# Fitting a nanobody to a carboxypeptidase regulatory-like domain

A surface that mixes hydrophobic side chains with acids and bases poses a chemical problem: a binder must cover the greasy parts without burying charges that lack partners. The site here was such a surface, on a carboxypeptidase regulatory-like domain-containing protein from Singulisphaera.

Target: MRRYPAFAGALLLPLFTCSCGNGAPRDAAVYPVSGQVVVDGKPAQGVVVRFHLLNQYRDPDVPPPSARTDSSGRFQLKTEAGEPGAPAGQYVATFLWPAAVGGRDRLANAFAEPEESGFVALVEDKAVELPPFVLRMNRKR

Starting nanobody: EVQLVESGGGLVQTGDSLRLSCAASGSISSFFYTAWFRQAPGKQRELVARVFLDGGITYADFAKVRFTISRDTAKQTVYLQMSSLRPEDTAVYYCAVRYQGEYYWGQGTQVTVSS

Modelled complex:
Amino acid sequence: MRRYPAFAGALLLPLFTCSCGNGAPRDAAVYPVSGQVVVDGKPAQGVVVRFHLLNQYRDPDVPPPSARTDSSGRFQLKTEAGEPGAPAGQYVATFLWPAAVGGRDRLANAFAEPEESGFVALVEDKAVELPPFVLRMNRKR
Amino acid sequence: EVQLVESGGGLVQTGDSLRLSCAASGSISSFFYTAWFRQAPGKQRELVARVFLDGGITYADFAKVRFTISRDTAKQTVYLQMSSLRPEDTAVYYCAVRYQGEYYWGQGTQVTVSS
Repeated sequence: MRRYPAFAGALLLPLFTCSCGNGAPRDAAVYPVSGQVVVDGKPAQGVVVRFHLLNQYRDPDVPPPSARTDSSGRFQLKTEAGEPGAPAGQYVATFLWPAAVGGRDRLANAFAEPEESGFVALVEDKAVELPPFVLRMNRKR
Repeated sequence: EVQLVESGGGLVQTGDSLRLSCAASGSISSFFYTAWFRQAPGKQRELVARVFLDGGITYADFAKVRFTISRDTAKQTVYLQMSSLRPEDTAVYYCAVRYQGEYYWGQGTQVTVSS
């Protein structure tokens, strides 16, 4: 049973070990990730930010780390399990900005899907403050 | 700013092959994706193929068998190899890049396939 990080007790337990679900629990260390969302030159509050692993977003079976921007447009990611941050890796960032509870995306879905967002972010094995994500509303083409 | 220049279009006969080229003014390995679109007279612009940053490729259904997208990162060039061309492939072909939340387009190259 490995709900708790049970490194302790096993001389034989050398590494970070957290085993869940589908796939491949590994060194599941997470690193703090923060950033800012700016829309049309202004910090945007209430934007839902999701980080999809670059090599897995076409076959997603793991909920992505996510956050919601504050009144300064800033965010700090959390994993689905609530851990602050994200594992090291390359990510596609997506953005949804609901007009109201259950409302339409104010960004007209321009950045909502991983295959079309156009934003990539790197999370290394350390805390990171990412450069601002600069979005423009109603951009066609 | 990303600038794109297409070349390789022209007039060919049914059954011929053509290779289109798109030279980019930046590092194509840093673009989220690079793609070919086409627009036939009186129709909307449509995706032909795209290659993502991680090397993944998407083809439109009409292109899956007859067309191949590729890139040469040393030359900052993206290619579209077209085989078994048909009159319905007649269109202006556009190179496009998705980068940092924006689209960048070339001026297009005409491909005309005669019967």

All structures and binding changes were computed by a predictive model, not measured. Numbering is sequential along each chain, and every mutation belongs to the binder.

## G101L and E102D

Swapped into the starting design, these CDR3 mutations impaired predicted binding. They replaced a flexible glycine and shortened an acid, but neither design could be placed reliably on the target, so contacts offered no explanation. Both were dropped.

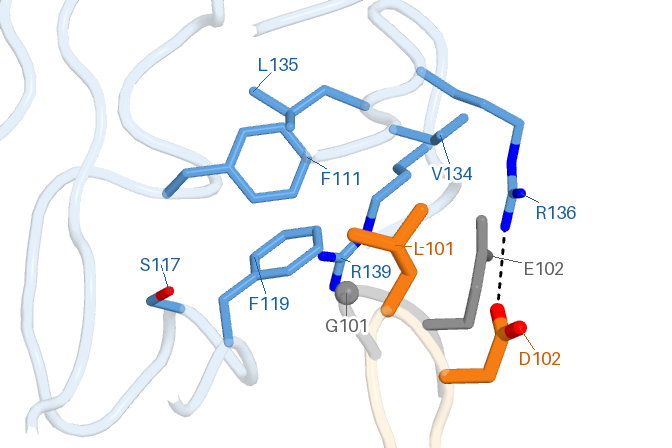
G101L and E102D with target F119, R136 and R139; old side chains are gray, new ones orange and target residues blue. Each close-up shows one of several predicted models, with close polar atoms joined by dashes; a bond that most other predictions lack is treated as absent in the text.

## F32W and Y103V

Versus the start, this candidate was predicted to bind worse. It enlarged a ring in CDR1 and removed one from CDR3. The pose remained uncertain, neither mutation could be blamed alone, and the pair was discarded.

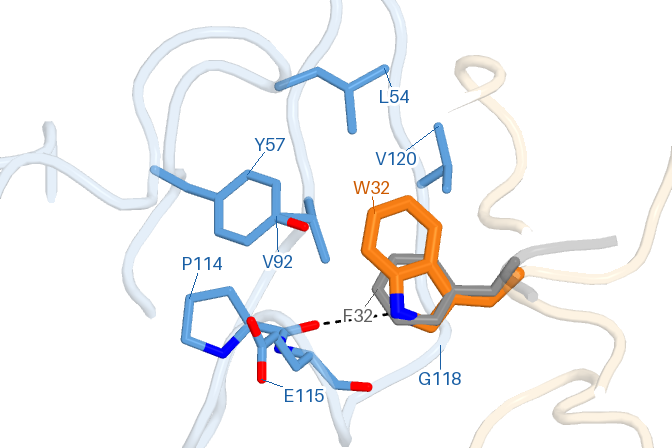
F32W with target Y57, V92, P114 and V120.

## Y103R

With Y103R, predicted binding was roughly preserved. Trading a CDR3 aromatic for a positive charge produced no dependable pose, and the start remained the best design so far.

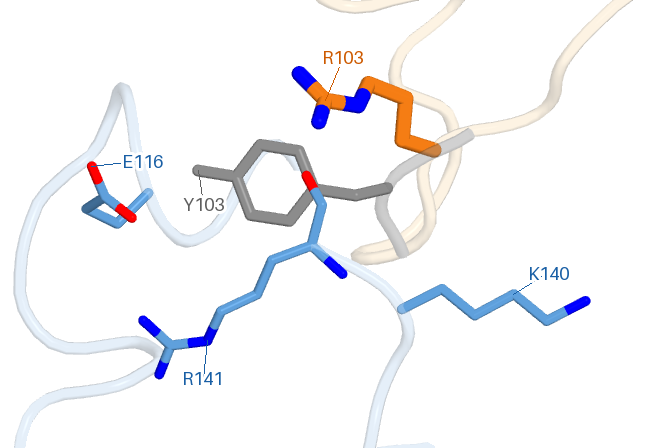
Y103R with target E116, K140 and R141.

## Y33M

Introduced into the start, Y33M weakened modelled binding and was set aside. A flexible thioether replaced a phenol in CDR1, but the placement was too uncertain to explain the loss.

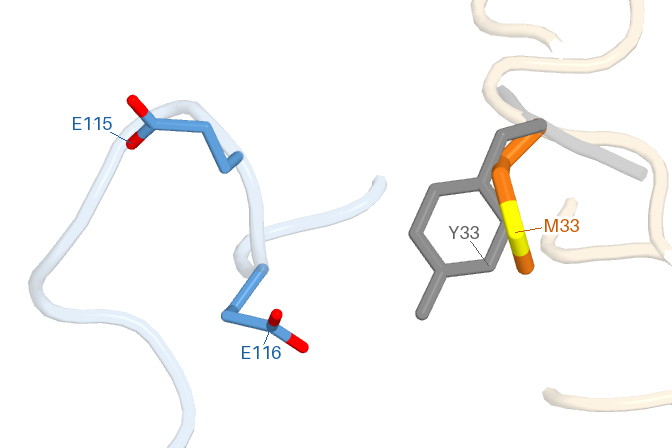
Y33M with target E115 and E116.

## Y99V and Y103F

Compared with the start, this candidate was expected to bind about equally well. Both mutations removed hydroxyls from CDR3 without settling the pose, and neither was kept.

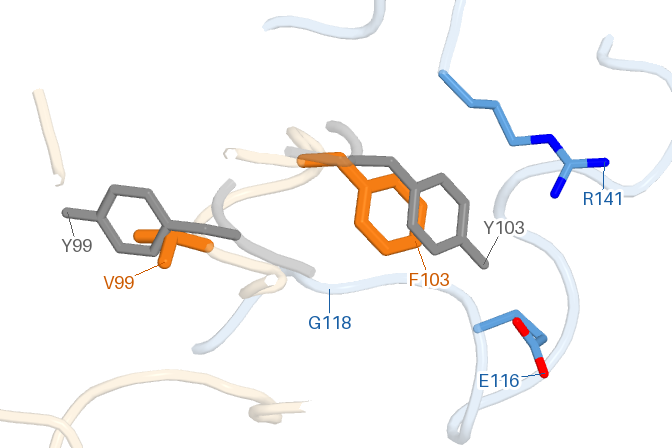
Y99V and Y103F with target E116, G118 and R141.

## T58E

With T58E, predicted binding was enhanced, making this the best design so far. The nanobody now adopted a credible pose, although the new CDR2 glutamate had no consistent target partner. Longer-range attraction to basic target residues may have helped, but direct contacts did not explain the gain.

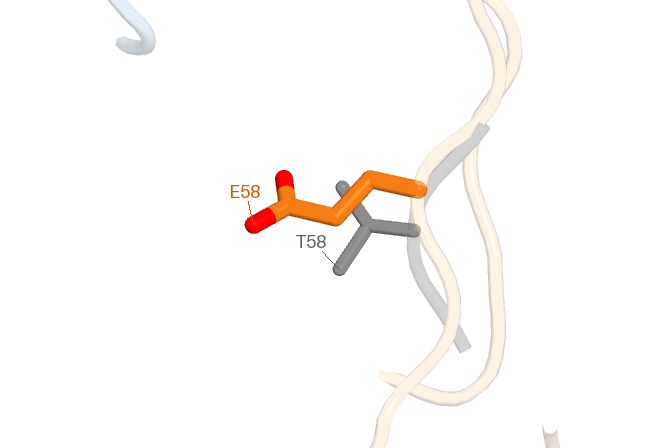
T58E, with no target residue near enough to draw.

## F32N

Placed in the T58E design, F32N sharply impaired predicted binding. Binder F32 had rested against target V92, E115, G118, F119 and V120, whereas asparagine left the pose uncertain. A small polar amide probably could not replace a ring on this largely hydrophobic patch, and F32 stayed.

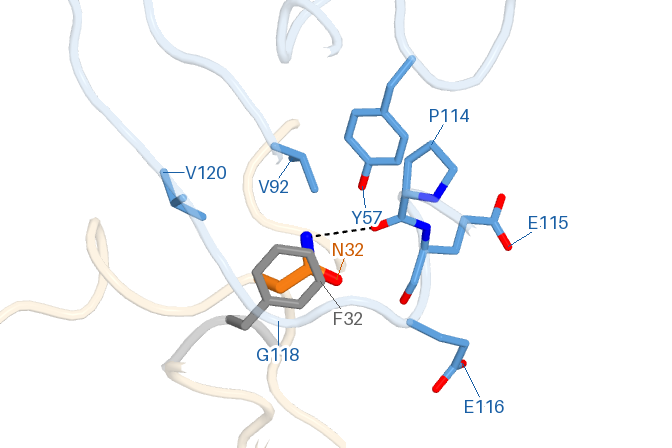
F32N with target V92, E115, G118 and V120.

## F32Y and D54N

Versus the best design so far, this pair was predicted to bind far worse and was rejected. Binder F32 had covered its patch while binder D54, in CDR2, touched target L54; afterward, no reliable pose remained. Burying a hydroxyl or losing a negative charge could have been costly, but the effects were not separated.

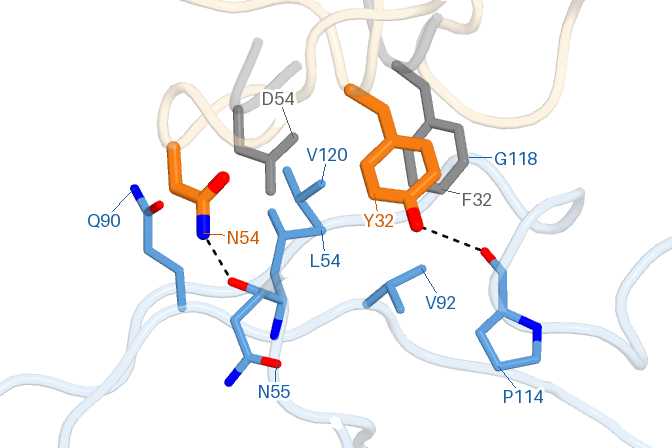
F32Y and D54N with target L54, V92 and V120.

## R98L

With R98L, computed binding was greatly enhanced, and the mutation was carried forward. The CDR3 arginine had hydrogen-bonded to the backbone of target A110, E116 and S117 and touched G118. Leucine gave up those bonds and lay against target E116 and G118.

Elsewhere, binder Y33 lost its packing against target E116, while binder F32 gained target L54, Y57 and P114. The compact, neutral leucine plausibly avoided the cost of stripping water from arginine and let CDR1 seat more fully.

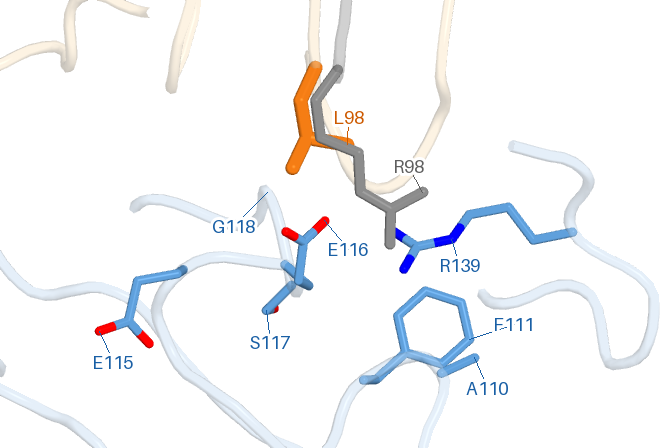
R98L with target A110, E116, S117 and G118.

## G56V

Added to the R98L design, G56V boosted predicted binding and was kept. The CDR2 glycine had lacked a stable contact, whereas valine reached target R58, whose side chain offers a hydrocarbon stretch as well as a charge. That packing, or a stiffer loop, apparently outweighed binder F32 and D54 losing contact with target L54.

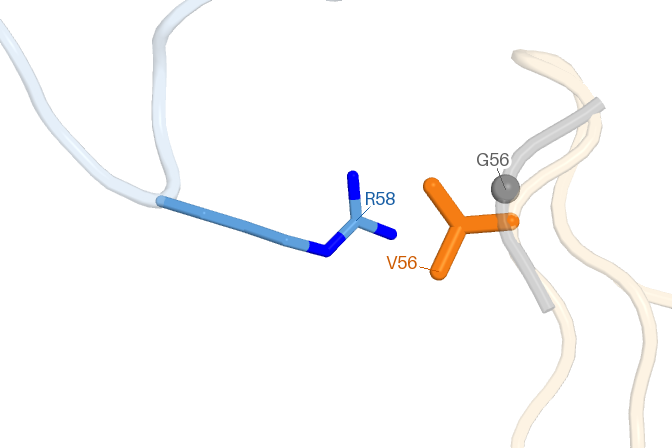
G56V with target R58.

## L98F

Against the best design so far, L98F was modelled to bind worse, so leucine stayed. Phenylalanine retained target E116 and G118 and added S117 and R139, while binder Q100 gained target F119 and V120.

However, target E116 lost its salt bridge to binder R50 and its hydrogen bond to binder Y103. The backbone bond between binder G101 and target G118 also disappeared, and binder E58 approached the like-charged target E115. The larger ring seemed to gain packing by disturbing the surrounding polar network.

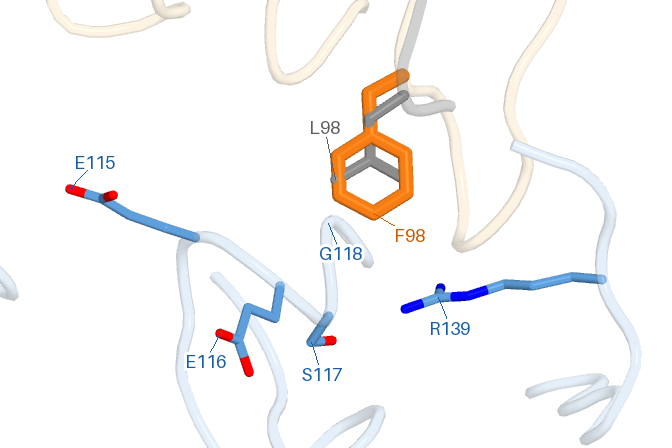
L98F with target E116, S117, G118 and R139.

## F52I

With F52I, predicted binding was greatly diminished, and the mutation was dropped. The CDR2 phenylalanine had pressed against target E115; isoleucine only grazed target Y57 and R58. Binder D54 regained target L54, but binder Y103 lost target K140. The branched side chain probably lacked the ring's reach and flat face.

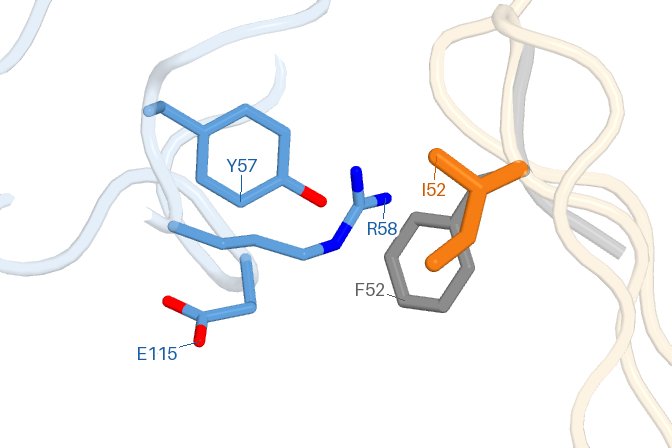
F52I with target Y57, R58 and E115.

## Y33M and Y99H

Swapped together into the best design so far, these mutations improved predicted binding, and both were kept. Binder Y33 had only brushed target E115 and E116, and methionine made no lasting contact. Binder position 99 skimmed target G118 before and after.

The gain may have been indirect: binder R50 formed a salt bridge with target E115, and binder F52 and D54 met target R58 and L54 respectively, although binder Y103 lost target K140. Y33M alone had been unfavorable in the starting background, so neither mutation could take sole credit.

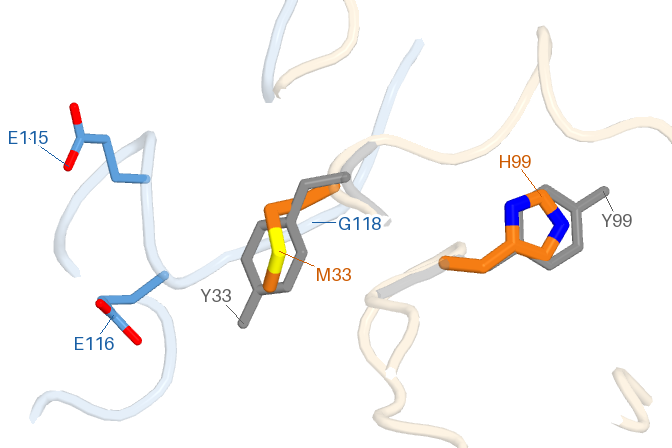
Y33M and Y99H with target E115, E116 and G118.

## Y103E

Versus that updated design, Y103E was expected to bind far worse and was discarded. The tyrosine had hydrogen-bonded to target E116 and lain against target R139 and R141. Glutamate made only glancing contact with target R139, K140 and R141. Those positive charges apparently could not offset the lost packing and possible repulsion from target E116.

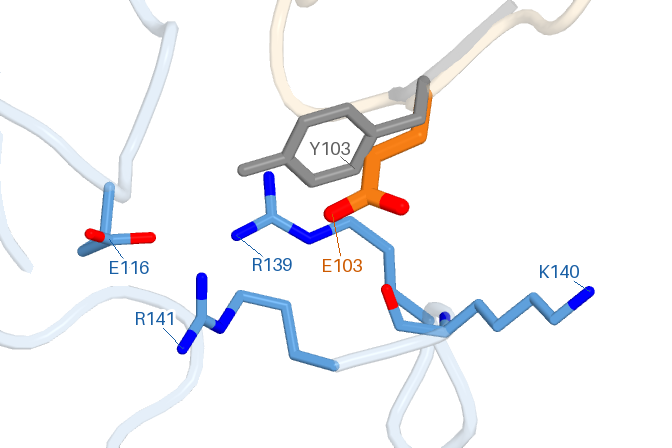
Y103E with target E116, R139, K140 and R141.

## Y103F

With Y103F, modelled binding was essentially preserved. Phenylalanine lost the hydrogen bond to target E116 but still leaned on target R139 and R141, suggesting that packing mattered more than the hydroxyl. Without a clear gain, tyrosine stayed.

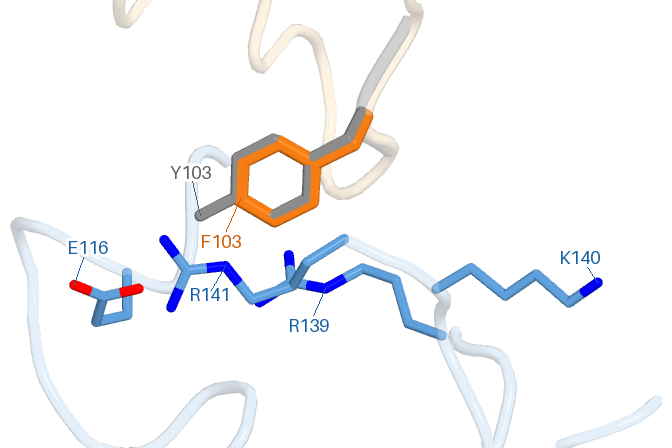
Y103F with target E116, R139 and R141.

## What the predictions favored

The best design overall carried Y33M, G56V, T58E, R98L and Y99H. It had a confidently modelled interface and was predicted to bind far better than the start.

Final nanobody: EVQLVESGGGLVQTGDSLRLSCAASGSISSFFMTAWFRQAPGKQRELVARVFLDGVIEYADFAKVRFTISRDTAKQTVYLQMSSLRPEDTAVYYCAVLHQGEYYWGQGTQVTVSS

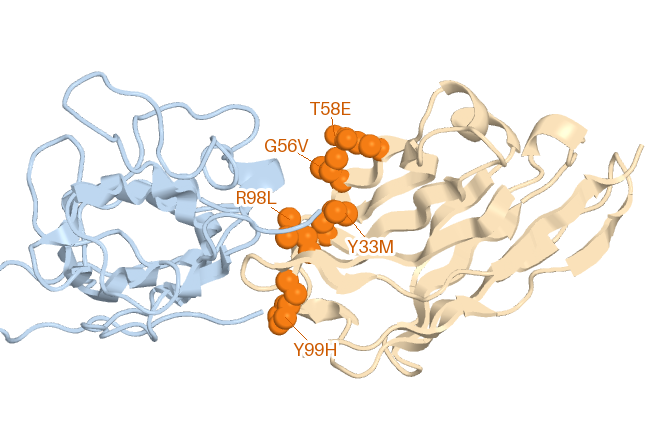
The final complex, with the target pale blue, the binder pale orange and side chains that differ from the start as orange spheres.

The predictions favored aromatic anchors in each binder loop: F32 on the hydrophobic patch around target V92 and V120, F52 against target R58 and E115, and tyrosine or phenylalanine at 103 against target R139 and R141. Compact aliphatic side chains suited binder positions 56 and 98.

Polar contacts surrounded these anchors. In the final model, binder D54 and E58 formed salt bridges with target R58, binder R50 with target E115, and binder E102 with target R136. The backbones of binder Q100 and G101 hydrogen-bonded to target G118.

The choices to avoid in the binder were a small polar residue at 32, a branched replacement for the ring at 52, arginine or a bulky ring at 98, and an acid at 103. Overall, the predictions favored nonpolar side chains sized to fit without disturbing the neighboring charge pairs and CDR3 backbone bonds.